# Sequence changes in a minibinder against a bacterial DUF86 domain-containing protein

Target, the DUF86 domain-containing protein: MSNPLRDADYLEHIQDAIAKVFRYTKGKNESDFLGDELVQDGVIRNLEIVGEAVSKLTPELKARHADVPWGDISGMRNRLIHGYVTVNLEIVWSTVVKVLPEFRDKVTVIQRLLSQSGS

Starting binder, 84 residues: SEAARRLENVDQLAWLFNIAYRMSGGDGTAELAEAVEEVTRFNEDLAEAGEPEISEAELLAELREENPEGAEVLADYFRSVRSQ

Backbone model:
């Protein structure tokens, strides 16, 4: 059952997973990513963690921040991970560089608002 | 199978457009251009790999099921590109 007191924990899990993705891909371009199975596995695992943590956030939190496409993010694993093919890995890379930075910034705002109201 | 891979490619590309479009709030010209650029690049990669490209009609049909507003925006973009 969803618990508002645990939203802050799940948001922290999301930030930690995103930070790992950025750390694993730092200094790499797409060609580097496509050629490095260890980085690929680490990125994919942490994107899965993000999706799962989003699924556990309360509906109330999500309704307050409807500017975030929560459903698309929680479905990310099913959409990105069907096996290792170059075309699919390019979509994973695009997600890392095009989607995650904006999502991280939105989560940061949510965390600040929660700490202001829940302290 | 090749048919199953094609359906996966269409689904993944539609998902990428949807999440990029929705993350931007649905009215960012620069964000739309970026998302459309990814569609174009994805198709170029498919062509280089010898795989069938995803048609505009296939992509729009997939988007209409999840994001009819985004599908309409992308359809308008496709029409504008053809008029140039």
């Amino acid at each position: 059952m969803s618990n508002p007191l645990r939203d802050a924990d799940y948001l922290e899990h999301i930030q930690d997973a995103i930070a790992k993705v950025f750390r694993y891909t730092k200094g790499k371009n797409e060609s580097d990513f496509l050629g490095d199975e260890l980085v690929q596995d680490g990125v994919i695992r942490n994107l899965e963690i993000v999706g799962e943590a989003v699924s556990k956030l309360t509906p109330e939190l999500k309704a307050r921040h409807a500017d975030v496409p929560w459903g698309d993010i929680s479905g990310m694993r099913n959409r990105l991970i069907h096996g290792y093919v170059t075309v699919n890995l390019e979509i994973v890379w695009s997600t890392v560089v095009k989607v995650l930075p904006e999502f991280r910034d939105k989560v940061t705002v949510i965390q600040r608002l929660l700490s202001q109201s829940g302290s | 199978s090749e048919a199953a891979r094609r359906l996966e490619n269409v689904d993944q590309l539609a998902w990428l457009f949807n999440i990029a479009y929705r993350m931007s709030g649905g009215d960012g010209t620069a964000e739309l251009a970026e998302a459309v650029e990814e569609v174009t690049r994805f198709n170029e990669d498919l062509a280089e790999a010898g795989e069938p490209e995803i048609s505009e009609a296939e992509l729009l049909a997939e988007l209409r099921e999840e994001n009819p507003e985004g599908a309409e925006v992308l359809a308008d973009y496709f029409r504008s590109v053809r008029s140039q």

The site is mostly helical. Binder helix 1 lays W15, L16, I19 and M23 across a nonpolar stretch of the target that includes P69, I73, M76, I91 and V99, bordered by the charged D72, R79 and E102. Binder helix 2 runs past the target's E90, S94 and K98. All structures and effects described here are inferred from computational predictions, and none is measured.

## Design 1: I19V/V39L

I'd flag I19V/V39L as probably tighter than the start, going by the prediction. V19 stays against target D72 and V99 but no longer reaches I73, while binder position 39 has no steady target contact either way. A smaller residue may seat helix 1 better, or L39 may help internally. Both changes carry forward into the incumbent, the best design so far.

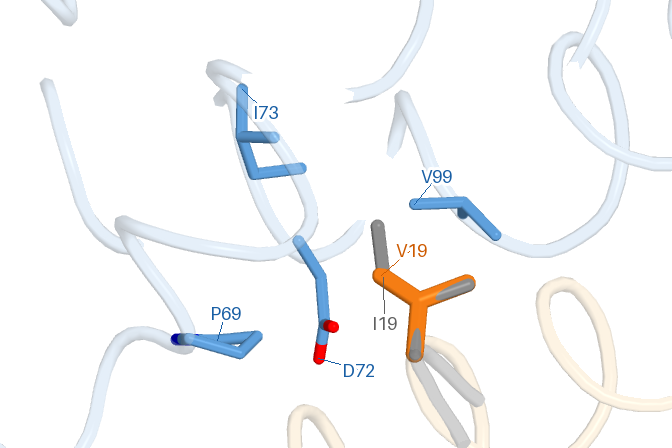
I19V beside target P69, D72, I73 and V99, with the old side chain gray, the new one orange and target residues blue. Dashes in these pictures mark polar contacts in a single prediction; the text follows the consensus of the predictions, so the two can differ.

## Design 2: R5A/L16I/R41E

Give the incumbent R5A/L16I/R41E and it is expected to bind less strongly. A5 loses a hydrogen bond to target Y84, and E41 loses salt bridges to target E30 and E90. I16 adds contact with target I91 and T95, but losing the arginines plausibly outweighs any gain.

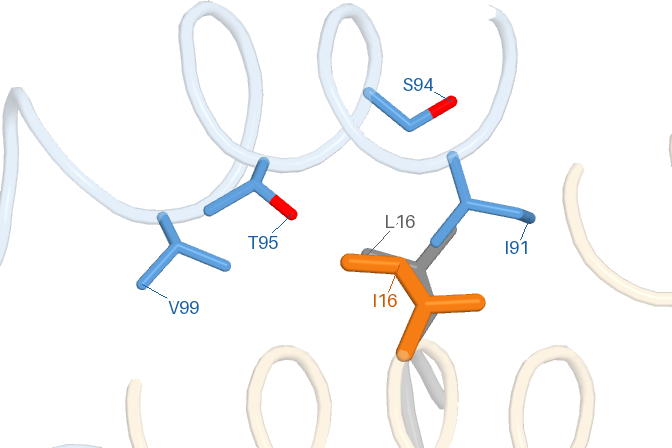
L16I beside target I91, S94, T95 and V99.

## Design 3: E8Q/M23F

E8Q/M23F is predicted to be detrimental to binding. Q8 lets go of target H82. F23 keeps methionine's target neighbors, including P69, I73 and F103, and adds V99. The rigid ring may fit less comfortably, though this pair alone cannot assign blame.

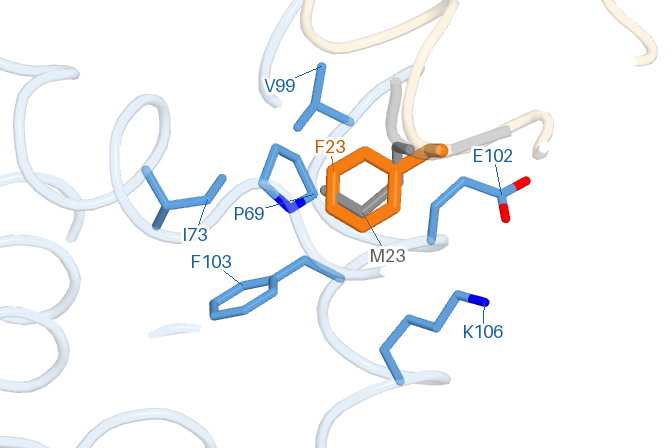
M23F among target P69, I73, V99, E102, F103 and K106.

## Design 4: V19Y/D45K

For V19Y/D45K, predicted affinity is sharply down. Y19 reaches target P69 and I73 and hydrogen bonds to the V99 backbone, but binder M23 loses target I73 and F103. K45 removes a like-charge pairing with target E90, which ought to help, so crowding by tyrosine is the likelier cause.

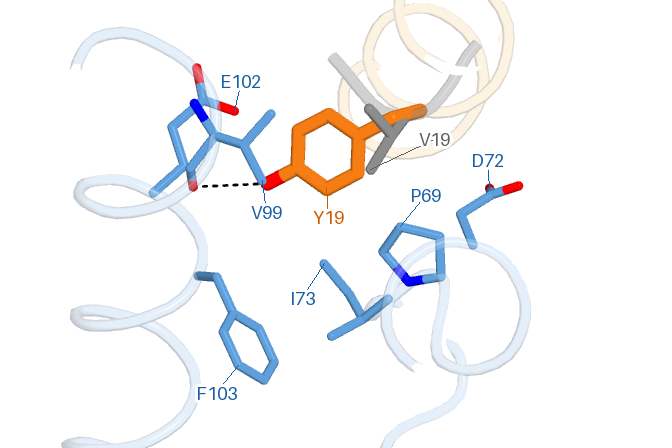
V19Y among target P69, D72, I73, V99, E102 and F103.

## Design 5: E8Q

E8Q alone has essentially no effect on predicted binding. Glutamate rests against target H82, whereas glutamine only grazes H82, G83 and Y84. That contact seems dispensable, which points to M23F as the problem in design 3. The incumbent keeps E8.

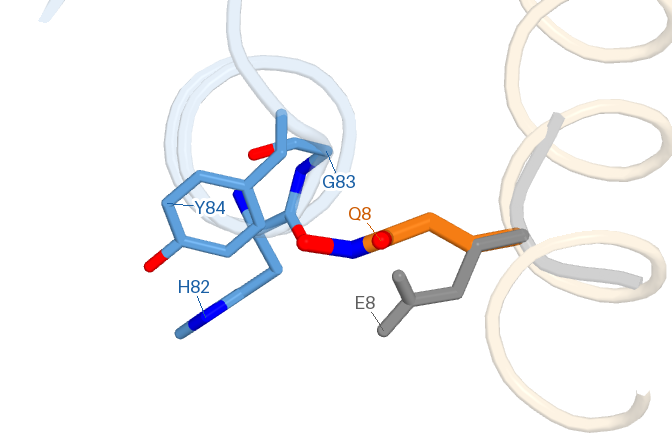
E8Q near target H82, G83 and Y84.

## Design 6: R5D/W15V/M23F

The prediction flags R5D/W15V/M23F as probably far looser than the incumbent. No reliable bound arrangement emerges, so the new contacts are unknown. In the incumbent, R5 hydrogen bonds to target Y84, and W15 and M23 cover much of the nonpolar stretch. Any of the three changes could contribute.

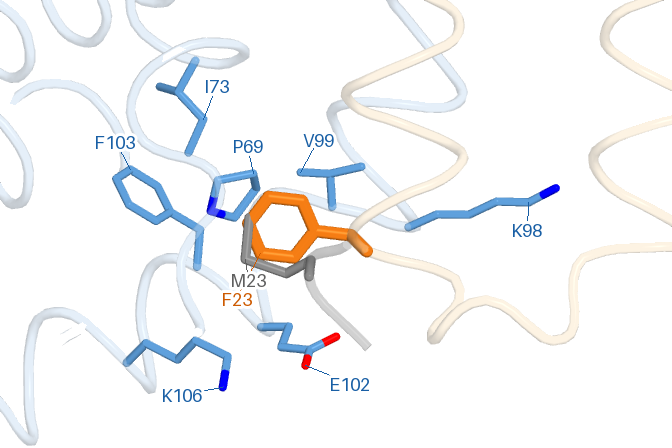
M23F with target P69, I73, V99 and F103.

## Design 7: W15V

With W15V alone, the binder is expected to bind far less strongly, and it cannot be placed with confidence. Tryptophan hydrogen bonds to the target's D72 backbone and spreads over M76, R79, L80, I91 and T95. Valine can supply neither that bond nor that surface, suggesting that W15 is an anchor.

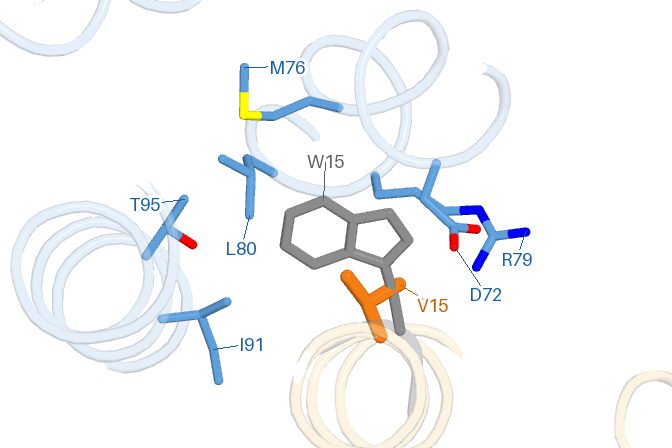
W15V laid onto the earlier design's pose, with target D72, M76, R79, L80, I91 and T95.

## Design 8: R22E/M23A/R41A

Applied to the incumbent, R22E/M23A/R41A is predicted to be highly detrimental. The pose is uncertain, so only the old contacts offer clues. R22E puts an acid where a salt bridge to target D72 was, M23A removes most of a well-packed side chain, and R41A removes the partner of target E30 and E90. Their separate costs are unknown.

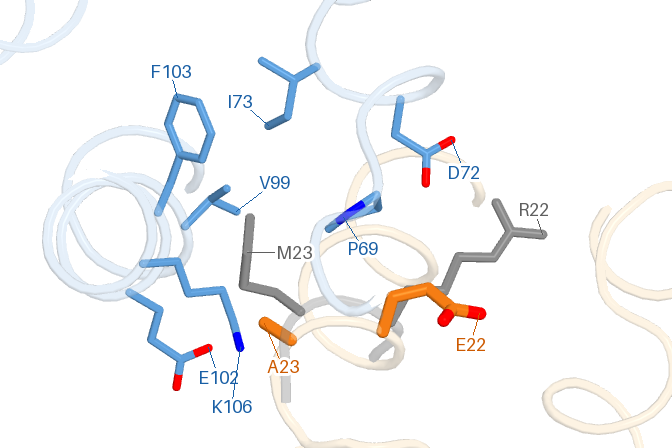
M23A and R22E laid onto the earlier design's pose, with target P69, D72, I73 and F103.

## Design 9: N9F/E38D

Predicted affinity is flat for N9F/E38D, and neither change is kept. F9 leans on target N88, where asparagine only skims Y84 and V87. D38 retains the salt bridge to target K98, dropping both a hydrogen bond to S94 and an unfavorable approach to E90. Small gains and losses may cancel.

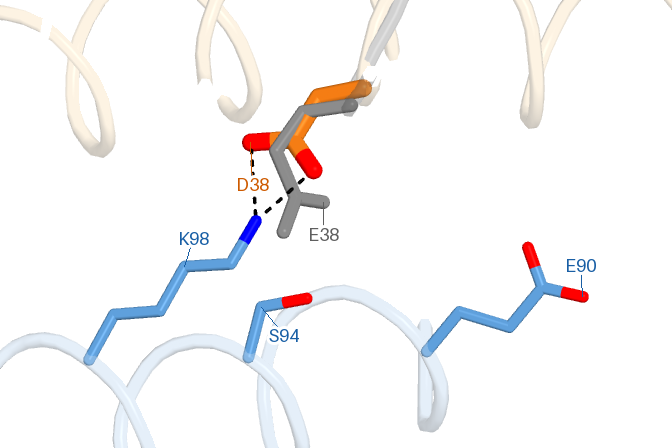
E38D near target E90, S94 and K98.

## Design 10: E8Q/E31P/E34D

E8Q/E31P/E34D improves predicted binding and becomes the incumbent. Q8 now touches target Y84 and hydrogen bonds to the T86 backbone. P31 removes an acid near target E102. D34 forms a salt bridge with target K98, which E34 hardly reaches, and binder E37 joins in. Since E8Q alone is neutral, the helix 2 changes probably matter, though neither is isolated.

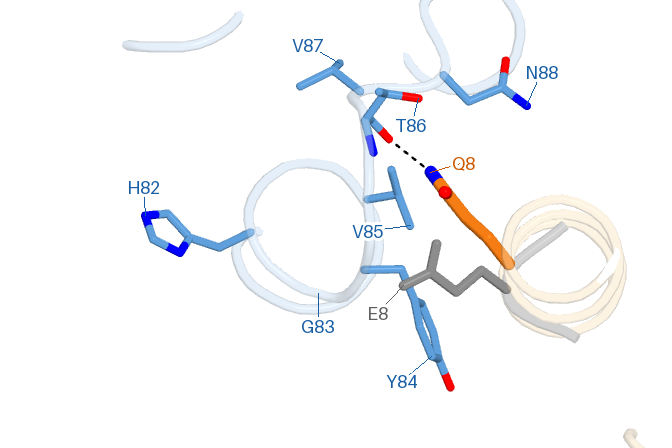
E8Q beside the target segment from H82 to N88.

## Design 11: E38D

E38D comes out of the prediction as probably indistinguishable from the incumbent. The shorter acid again keeps its salt bridge to target K98 and loses the hydrogen bond to S94, so that bond appears to contribute little. E38 stays.

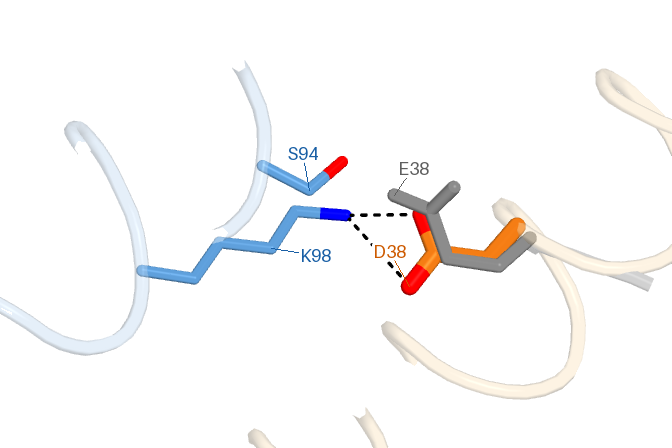
E38D with target S94 and K98.

## Design 12: V19N

Make the V19N change and the binder is expected to hold far less strongly. Asparagine touches the same target residues, D72 and V99, so the contacts alone don't explain it. A likely reason is the cost of burying a polar amide without good hydrogen bond partners.

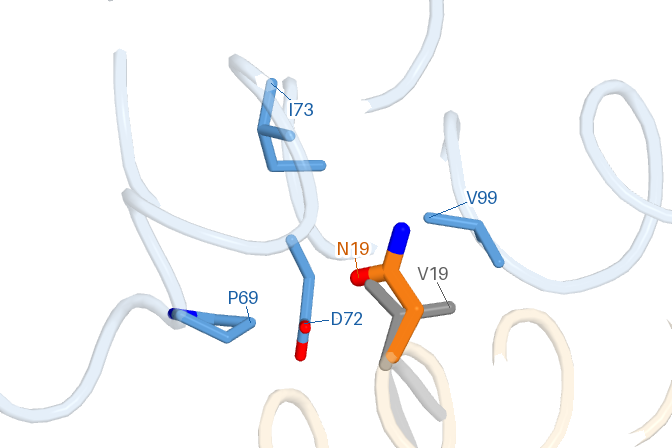
V19N beside target P69, D72, I73 and V99.

## Design 13: Q8M

Q8M is predicted to be neutral for binding and is not kept. Methionine exchanges the contacts with target Y84 and T86 for one with H82. This edge position seems to accept quite different chemistry.

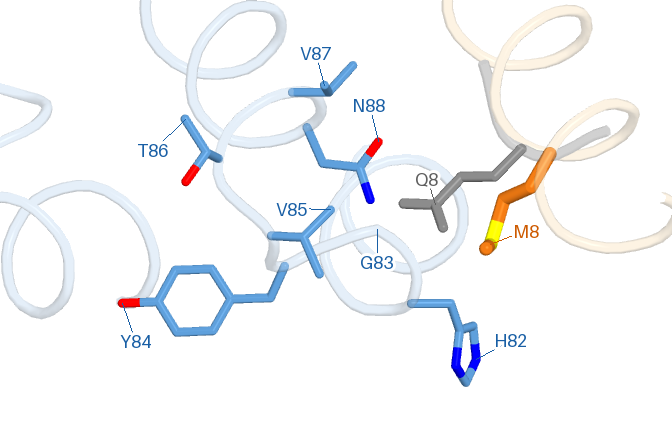
Q8M beside the target segment from H82 to N88.

## Design 14: W15Y/V19N

With W15Y/V19N, computed affinity is far down, and no dependable pose is found. Tyrosine offers less surface than tryptophan for target M76, R79 and T95. However, V19N is already very damaging alone, so this says little about Y15.

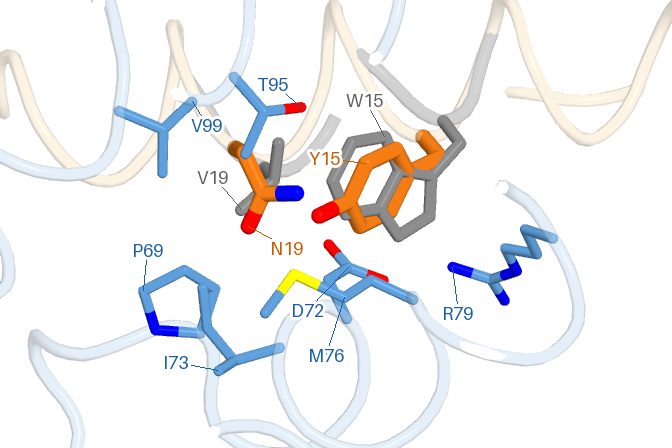
W15Y and V19N with target D72, M76, R79, T95 and V99.

## Design 15: Q12Y/R41H

Q12Y/R41H greatly weakens predicted binding. Y12 preserves the hydrogen bond to the target's R79 backbone and adds packing against R79 and N88. H41 loses the salt bridge to target E30 and the hydrogen bond to S94, while binder E37 parts from target K98. The visible losses are on helix 2, but tyrosine's bulk could also be shifting the binder.

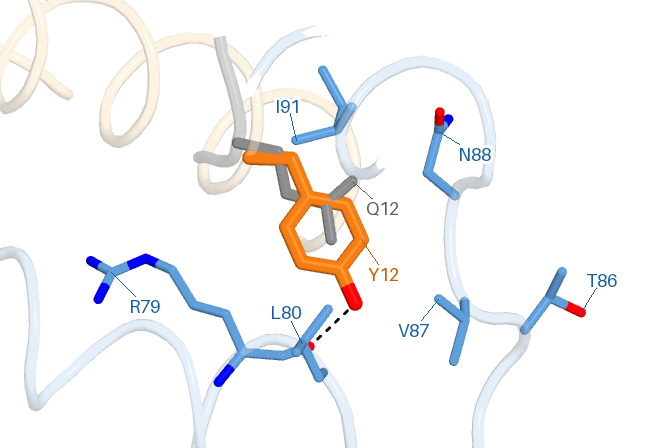
Q12Y among target R79, L80, N88 and I91.

## Design 16: N9L

I'd flag N9L as probably tighter in the prediction, and it is kept. Leucine trades a hydrogen bond to target N88 for nonpolar contact with I91, and binder F42 gains contact with target E90. Covering that isoleucine plausibly pays more than a polar bond that competes with water.

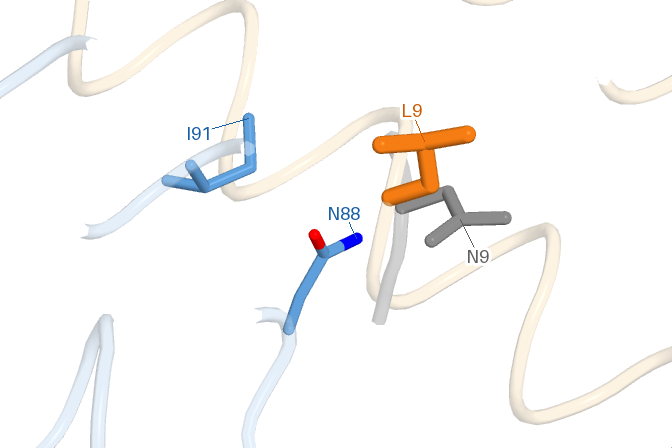
N9L beside target N88 and I91.

## The resulting binder

Design 16 is the overall best, predicted to be far better than the start, with a confidently modelled interface. It carries E8Q/N9L/I19V/E31P/E34D/V39L.

Final sequence: SEAARRLQLVDQLAWLFNVAYRMSGGDGTAPLADAVEELTRFNEDLAEAGEPEISEAELLAELREENPEGAEVLADYFRSVRSQ

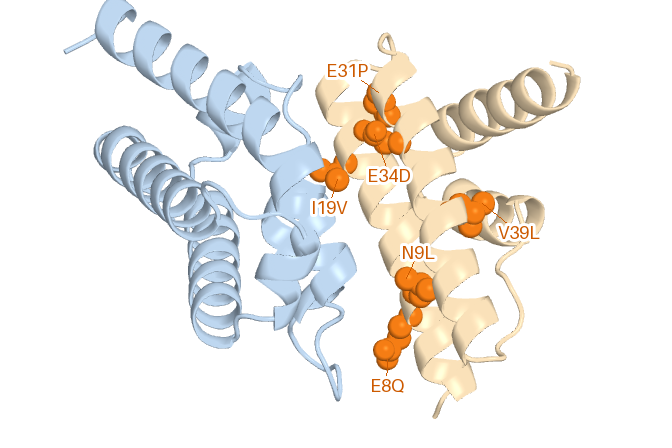
The final complex, with the target pale blue, the binder pale orange and side chains that differ from the start as orange spheres.

## What this target wants

The predictions favor a nonpolar core on binder helix 1. The firmest evidence supports tryptophan at 15, over target M76 and R79, and a nonpolar residue at 19, against target V99, where compact valine does well. Leucine at 9 helps beside target I91, and flexible methionine appears preferable to phenylalanine at 23.

Around that core, they favor complementary charges: binder acids at 34, 37 and 38 for target K98, binder R22 for target D72, and binder R41 for target E30, with no acid at binder 31 facing target E102. This evidence comes mostly from combined changes, as does the case for keeping binder Q12. Binder position 8 is permissive, and 38 accepts either acid.

The changes to avoid are shrinking binder W15 to valine, putting a polar or probably a bulky residue at 19, and, less certainly, replacing the interface arginines.